The target is a phosphohistidine phosphatase from Gammaproteobacteria.

Target sequence: MSKERVLTLIRHAKSGWDDPSLSDFDRPLNERGERDAPEMARRLAARGEYPDHFIASSARRARETALVLAQGTGFPEADIRFERSLYLADTQRLLSTIRNLPDRAREVWLVGHNPDLTDLANLLAGPHTDNLPTCAVFRMAFDAGSWRDVREGSGRLLVHDTPKKPWQAT

The starting design is a helical minibinder of 68 residues: MILTPEQIEELARANREELERQAASGLSRSELARRFFRVVVGDADDPDALDDPEALASYRRIVALALQ

The two are predicted to dock like this:
Amino acid sequence: MSKERVLTLIRHAKSGWDDPSLSDFDRPLNERGERDAPEMARRLAARGEYPDHFIASSARRARETALVLAQGTGFPEADIRFERSLYLADTQRLLSTIRNLPDRAREVWLVGHNPDLTDLANLLAGPHTDNLPTCAVFRMAFDAGSWRDVREGSGRLLVHDTPKKPWQAT
Amino acid sequence: MILTPEQIEELARANREELERQAASGLSRSELARRFFRVVVGDADDPDALDDPEALASYRRIVALALQ
Repeated sequence: MSKERVLTLIRHAKSGWDDPSLSDFDRPLNERGERDAPEMARRLAARGEYPDHFIASSARRARETALVLAQGTGFPEADIRFERSLYLADTQRLLSTIRNLPDRAREVWLVGHNPDLTDLANLLAGPHTDNLPTCAVFRMAFDAGSWRDVREGSGRLLVHDTPKKPWQAT
Repeated sequence: MILTPEQIEELARANREELERQAASGLSRSELARRFFRVVVGDADDPDALDDPEALASYRRIVALALQ
């Protein structure tokens, strides 16, 4: 049986500050984010990437990003797991979330927030970037028998795709 | 970002409700303040936000008022 587990960290698409009466939790995607999210969904679909477990922050910008990604890849929107606790999760909380993923899940997507999403990516896969830009897709594999066994530095980077710097497979 | 005192109070009120929901998970007020400030500043879609003293001061005031 395969022991390889794949985690794709996704930073929400670009959001707006146009309405100063909205809380940070409720800020929507802006026009750029509304263009980038479908394009990144198209690239995920073109690579044949599809989750069997999809979690996202319930903050509006992350929720809107997750819904666009589901639509563009054919993942059922009702199966997305929105977790309010991912909104203000620090890196250790994110790592704990990863280690508590169900072991039947082999392809996990997590839509989250900086700075802790960037810190988590570097913690798991080693230093790769100072900043995951909005709508970045950071896909990594672990040779682990259980999500609980995922260790710092054990991730192997597979894809680092971003709106402005597309990932190129050769 | 330049905000009037009224806008700062409005944003503090808007954020208070969500911060109270997050507090139900058992975070102390000081830890909640630290995490919220970290996300508001570090997940801003403006890469220069961290270098703008006025924006940082506004965010600190919003956090302080929201957690009063």

The target's site includes a basic pocket formed by Arg11, His12, Arg27, Arg61 and His113. Around it lie nonpolar surfaces at Trp17, Phe25, Tyr87, Leu88 and Pro115, along with Arg84 and several aspartates. The binder meets this site mainly through helices 1 and 2. All structures and binding changes here are computed predictions, and none has been measured.

The first variant, Ala14→Leu/Arg38→Lys, comes out far behind the starting design in the prediction. In the starting binder, Ala14 on helix 1 rests against target Ser23, while Arg38 on helix 2 lies over target Pro115 and bridges to Asp116 and Asp119. The variant cannot be placed reliably. Leucine may crowd the loop, or lysine may span the two carboxylates less well than arginine.

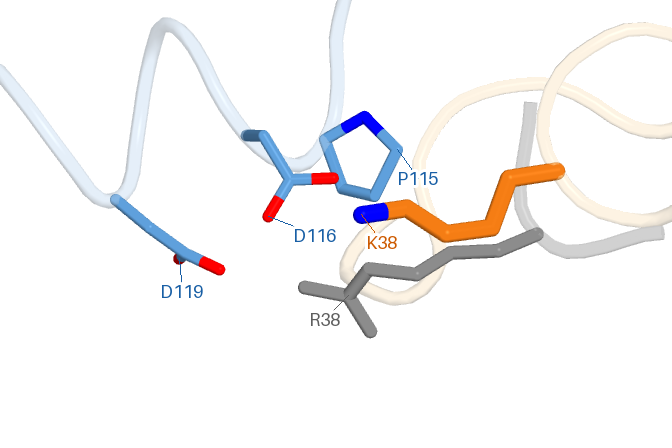
Arg38→Lys is overlaid on the earlier pose near target Pro115, Asp116 and Asp119, with the old side chain gray, the new one orange and target residues blue. Only one of the repeated predictions is pictured each time, with dashes for its possible hydrogen bonds; the text counts only contacts that most of the models share.

Glu17→Ala/Leu50→Glu is predicted to strengthen binding and becomes the running best. Binder position 17, on helix 1, has no lasting contact before or after, and Glu50 on helix 3 only grazes target Pro115. Elsewhere, binder Val40 gains contact with target Trp17, and binder Gly42 and Asp43 gain hydrogen bonds to target Arg11 and Ser15, respectively. Binder Ala14, Gln22 and Phe36 lose contacts. The interface may settle differently, but neither edit's own contacts explain the gain.

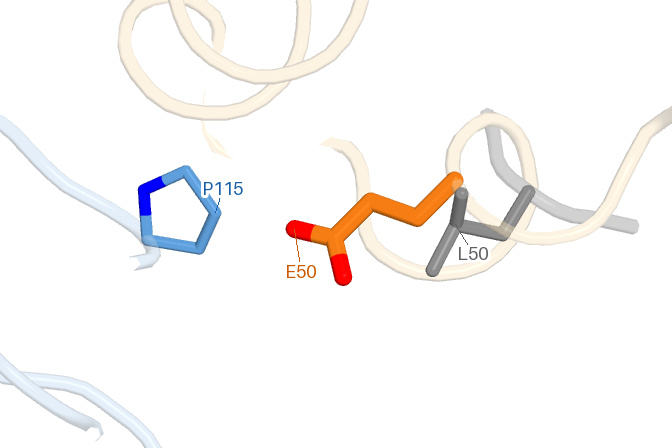
Leu50→Glu is shown near target Pro115, with the old binder overlaid on the new pose.

Pro5→Asp/Glu50→Leu comes out ahead in the prediction and takes over as the running best, with Ala17 carried forward. The restored binder Leu50 now sits against target Pro115, a plausible match between nonpolar surfaces, while the backbone hydrogen bond from binder Gly42 disappears. Binder position 5 makes no steady contact as either residue, though an indirect contribution through helix 1 remains possible.

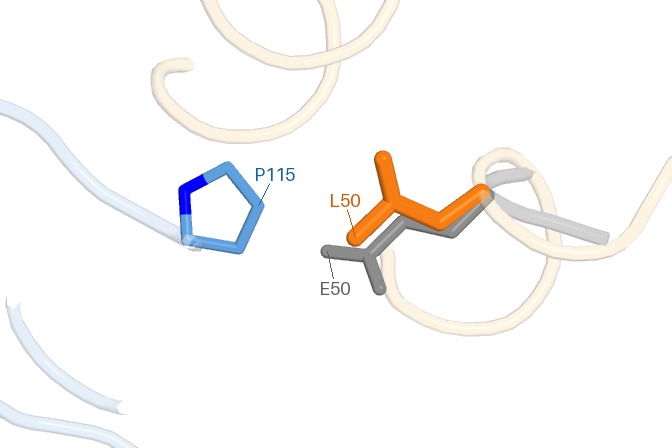
Glu50→Leu is shown beside target Pro115.

Arg38→Ile/Asp45→Leu brings a large predicted loss against the running best. Binder Ile38 still covers target Pro115 but cannot pair with Asp116 or Asp119. In the loop after helix 2, binder Leu45 gives up the salt bridge to target Arg11. Binder Arg35 switches from target Asp90 to Asp116, which apparently does not make up for the missing charge pairs.

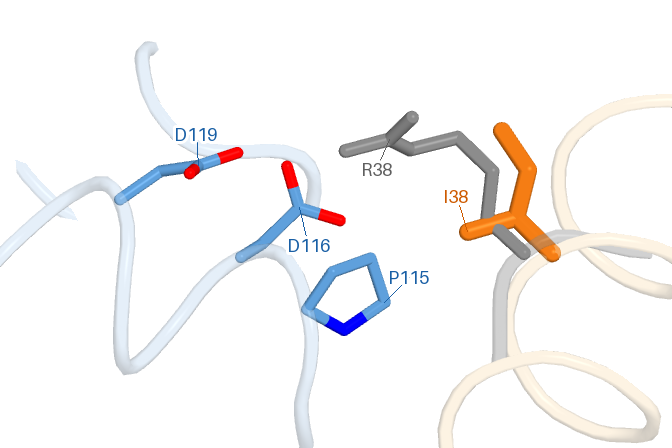
Arg38→Ile appears with target Pro115, Asp116 and Asp119.

With Arg38→Tyr/Val40→Lys, the design is much less likely to bind, by the model. Tyrosine lacks the charge that binder Arg38 offers target Asp116 and Asp119, and lysine puts a long, charged chain where binder Val40 nestles against target Trp17 and Asp24. Either could be responsible, but no dependable complex emerges to show it.

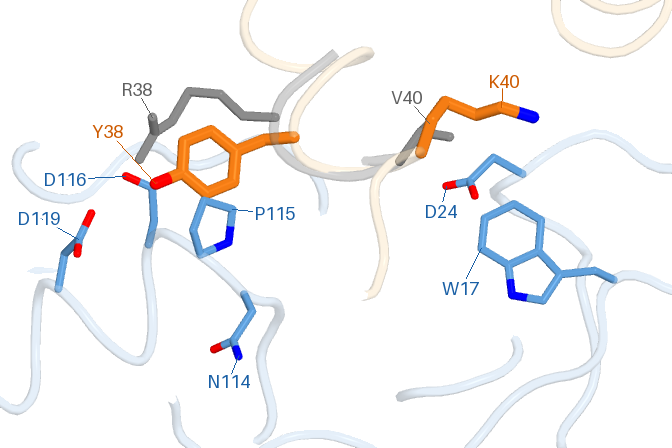
Arg38→Tyr/Val40→Lys is overlaid on the earlier pose with target Trp17, Asp24, Pro115, Asp116 and Asp119.

Glu10→Val/Asn15→His, both on helix 1, is predicted to weaken binding sharply. Binder Glu10 only skims target Pro20 and Ser21, whereas binder Asn15 lies against target Ser23 and hydrogen-bonds to the backbone of Asp24. The variant's placement is uncertain, but a histidine ring may fail to reproduce the small amide's bonding geometry.

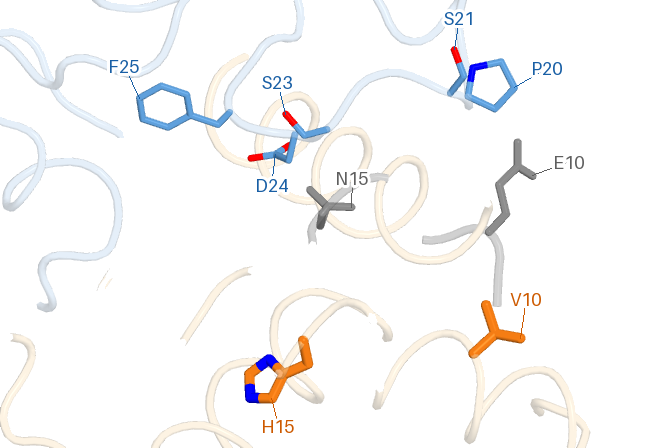
Glu10→Val/Asn15→His is set on the earlier pose beside target Pro20, Ser21, Ser23 and Asp24.

The prediction puts Val40→Leu/Asp43→Ser far behind. Binder Asp43, on helix 2, reaches into the basic pocket, pairing with target Arg11, Arg27 and Arg61 and hydrogen-bonding to His12 and Ser15, much as a phosphate might. Short, neutral serine only brushes the pocket, which probably accounts for much of the loss. Binder Leu40 may add to it, since it keeps target Asp24 but loses Trp17.

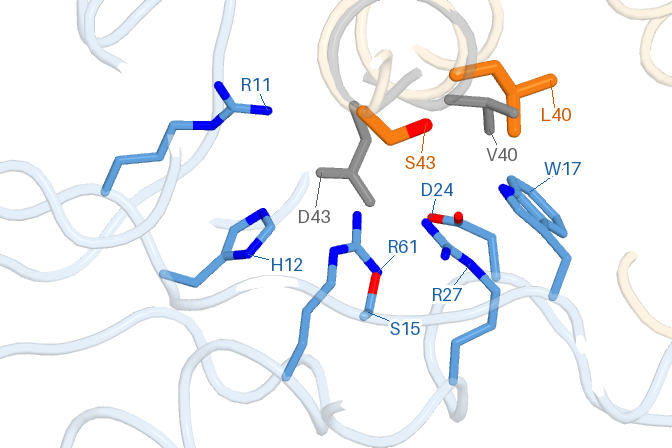
Val40→Leu/Asp43→Ser appears among target Arg11, His12, Ser15, Trp17, Asp24, Arg27 and Arg61.

Ala14→His/Ala17→Arg is predicted to bind much more weakly, and its position on the target is unresolved. Binder Ala14 lightly touches the target loop from Pro20 to Ser23, where there may be too little room for histidine. Binder Ala17 has no steady partner, so the contacts say little about the arginine.

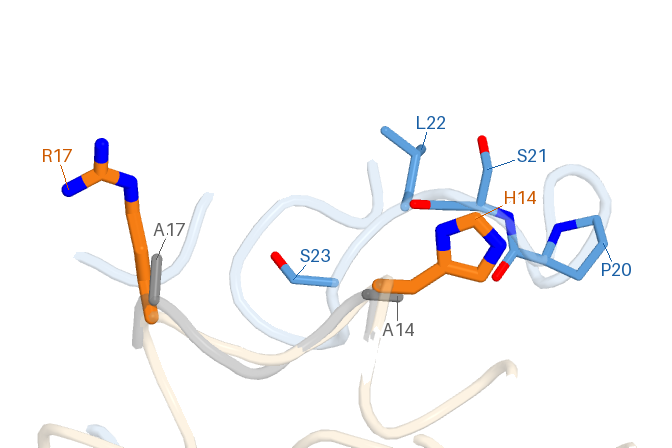
Ala14→His/Ala17→Arg is overlaid on the earlier pose along target Pro20, Ser21, Leu22 and Ser23.

For Arg35→Val/Asp45→Asn, the predicted loss is large. Binder Arg35, on helix 2, lies along target Leu88, hydrogen-bonds to its backbone and pairs with Asp90. Valine has neither the reach nor the charge for this, and asparagine neutralizes the binder's Asp45, a partner of target Arg11. With no reliable structure for the variant, lost charge pairing is a likely but unconfirmed cause.

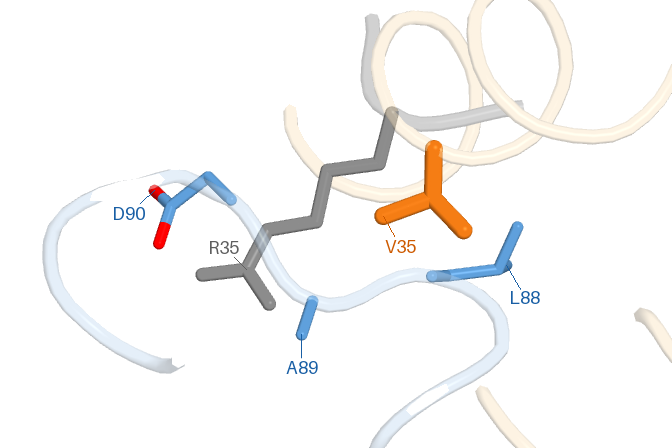
Arg35→Val is set on the earlier pose near target Leu88, Ala89 and Asp90.

Phe36→Ile/Val39→Asn makes binding far less likely, by the model. On binder helix 2, Phe36 leans on target Asp24, and binder Val39 fits among target Tyr87, Leu88 and His113. The model finds no convincing arrangement for the variant. Burying a polar amide in place of valine may be costly, as may removing the broad phenyl ring.

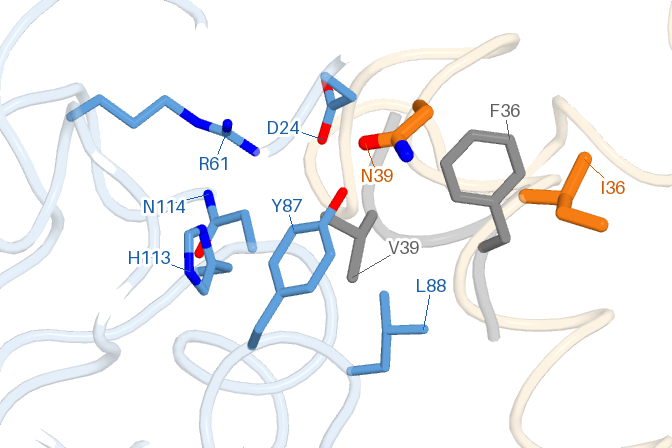
Phe36→Ile/Val39→Asn is overlaid on the earlier pose with target Asp24, Tyr87, Leu88 and His113.

Glu18→Asp/Leu50→Phe falls far behind in the prediction, with no trustworthy placement. Binder Glu18 stretches from helix 1 across target Phe25 and Tyr87 to pair with Arg84. Aspartate keeps the charge but is one carbon shorter and may not reach. Phenylalanine might also fit target Pro115 less well than binder Leu50 does.

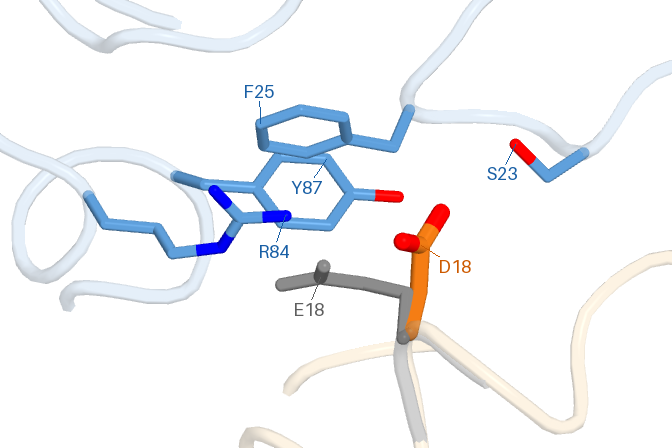
Glu18→Asp is set on the earlier pose near target Phe25, Arg84 and Tyr87.

Val39→Ala/Asp45→Pro is predicted to weaken binding greatly. Alanine would fill less of the space between target Tyr87, Leu88 and His113. Proline removes the charge that binder Asp45 presents to target Arg11 and restricts the binder's loop. These explanations rest on the old contacts, because the new complex is poorly defined.

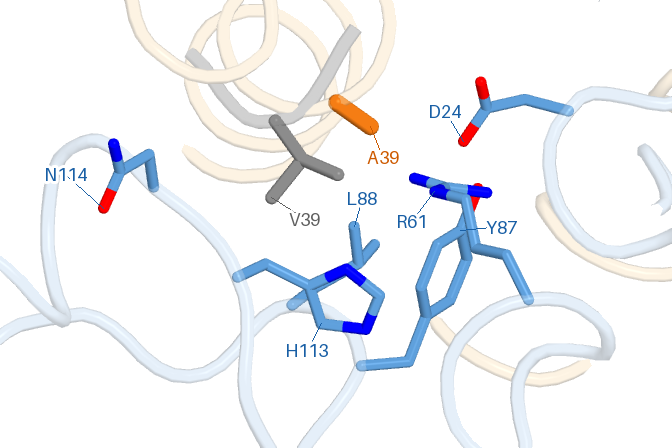
Val39→Ala is overlaid on the earlier pose among target Tyr87, Leu88 and His113.

Glu10→Tyr/Arg38→Ile gives a large predicted loss. Binder Tyr10 turns a glancing contact into packing against target Pro20 and hydrogen bonds to the backbone of Pro20 and Ser21. Binder Ile38 keeps target Pro115 but forfeits the salt bridges to Asp116 and Asp119. The bridge to target Asp90 and packing against Trp17 also go, and together these losses seem to outweigh what tyrosine adds.

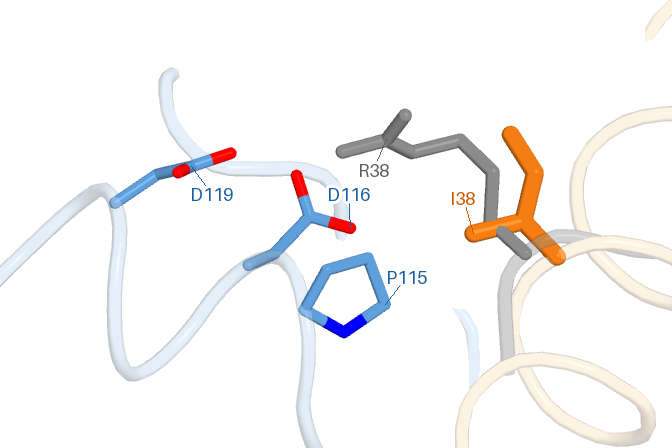
Arg38→Ile is shown beside target Pro115, Asp116 and Asp119.

The variant Asn15→Trp/Ala44→Met is much less likely to bind, by the model, which cannot settle on where it sits. Bulky tryptophan probably disrupts the fit of binder Asn15 against target Ser23 and the Asp24 backbone. Methionine also adds bulk at the end of helix 2, where binder Ala44 just reaches target Trp17.

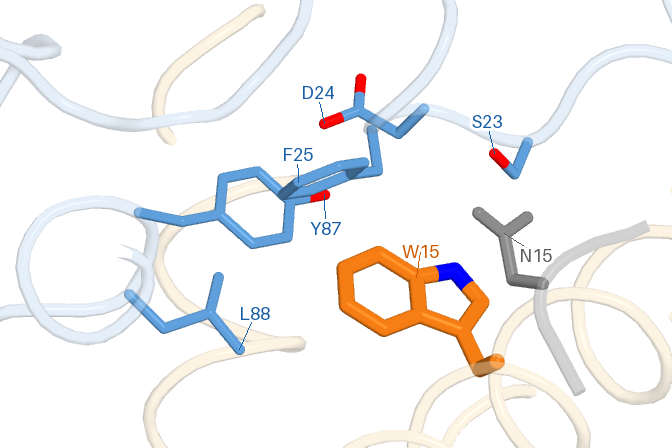
Asn15→Trp is set on the earlier pose near target Ser23, Asp24 and Phe25.

With Arg21→Tyr/Phe36→Met, the design is predicted to bind far more weakly. Binder Tyr21, on helix 1, stays against target Arg84 and removes a close pairing of positive charges, which looks helpful in principle. However, binder Met36 leaves target Asp24 and only grazes Tyr87 and Leu88, while binder Asp43 loses target Ser15 and Trp17. The phenyl ring may help seat helix 2, though its effect is not isolated.

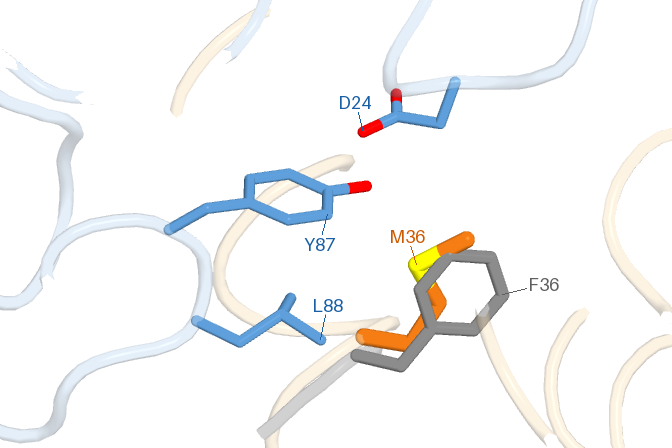
Phe36→Met appears with target Asp24, Tyr87 and Leu88.

Ala14→Leu/Glu18→Trp comes out far behind in the prediction, and the binder docks differently. Binder position 18 abandons target Phe25, Tyr87 and Arg84 for Pro115 and Asp116, while binder Leu14 meets target Asp24 and Leu88. The added bulk and lost salt bridge plausibly dislodge helix 1, so the new contacts come at the expense of the original fit.

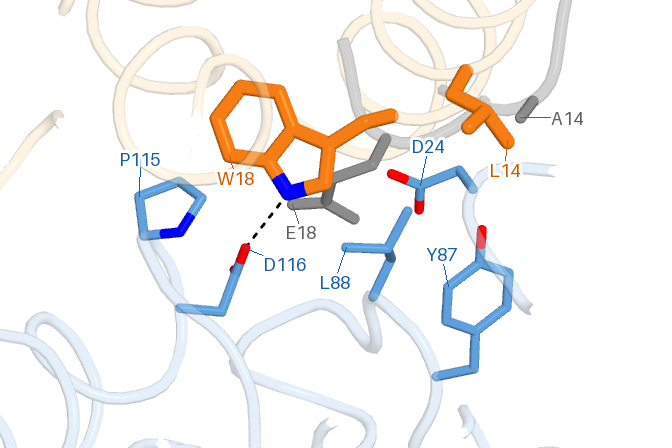
Ala14→Leu/Glu18→Trp is shown near target Asp24, Leu88, Pro115 and Asp116, with the old binder overlaid on the new pose.

Glu18→Arg/Phe36→Leu is predicted to weaken binding severely. Reversing the charge at binder position 18 would replace attraction to target Arg84 with repulsion, and leucine offers target Asp24 less surface than binder Phe36 does. Both are inferences, as the variant yields no credible docking.

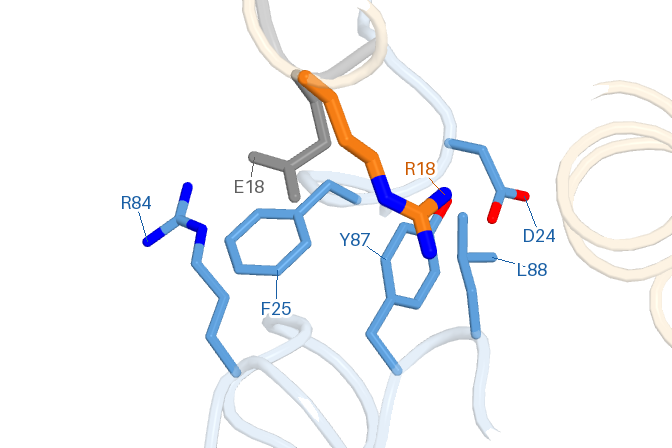
Glu18→Arg is overlaid on the earlier pose beside target Phe25, Arg84 and Tyr87.

Arg21→Tyr/Gly42→Gln produces a large predicted loss. Binder Tyr21 again rests against target Arg84. Binder Gly42, on helix 2, lies lightly against target Arg11, Asn114 and Pro115, and its replacement presses on Pro115. Neighboring binder Asp43 gains target His113 but loses Ser15, Trp17 and Arg27. Glutamine may be nudging that aspartate within the pocket, although the tyrosine could also be at fault.

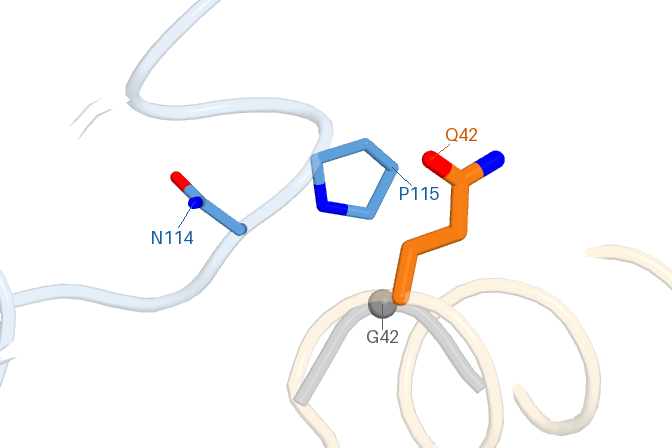
Gly42→Gln appears beside target Asn114 and Pro115.

The best design overall is the Pro5→Asp/Glu50→Leu variant, which has a confidently modelled interface and comes out far ahead of the start in the prediction. Because Leu50 is restored, its net edits are Pro5→Asp/Glu17→Ala. Neither position steadily contacts the target, so any benefit from them is presumably indirect.

Final sequence: MILTDEQIEELARANRAELERQAASGLSRSELARRFFRVVVGDADDPDALDDPEALASYRRIVALALQ

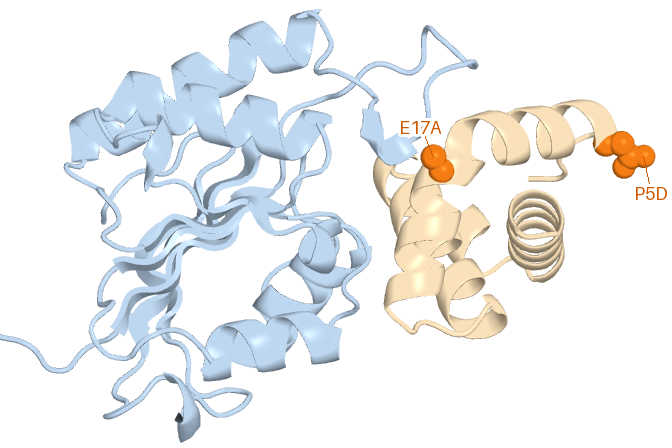
The final complex shows the target in pale blue and the binder in pale orange, with side chains that differ from the start as orange spheres.

The predictions favor a binder that matches this target's charges patch by patch. Binder Asp43 supplies a carboxylate to the pocket of target Arg11, Arg27 and Arg61, supported by binder Asp45. Long, positive arginines at binder positions 35 and 38 serve target Asp90 and the Asp116 and Asp119 pair, respectively, while binder Glu18 has the charge and reach for target Arg84.

Between these charges, the predictions favor closely fitted nonpolar side chains: binder Val39 against target Tyr87 and Leu88, binder Val40 against target Trp17, binder Phe36 against target Asp24, and binder Leu50 against target Pro115. They also favor a small amide at binder position 15 to bond with the target's backbone. Edits to avoid are those that neutralize, shorten or reverse the salt-bridging side chains, shrink Val39 or make it polar, or add bulk at binder positions 14, 15 and 42, even when a new contact appears. Since the edits come in pairs, each single-position preference remains an inference.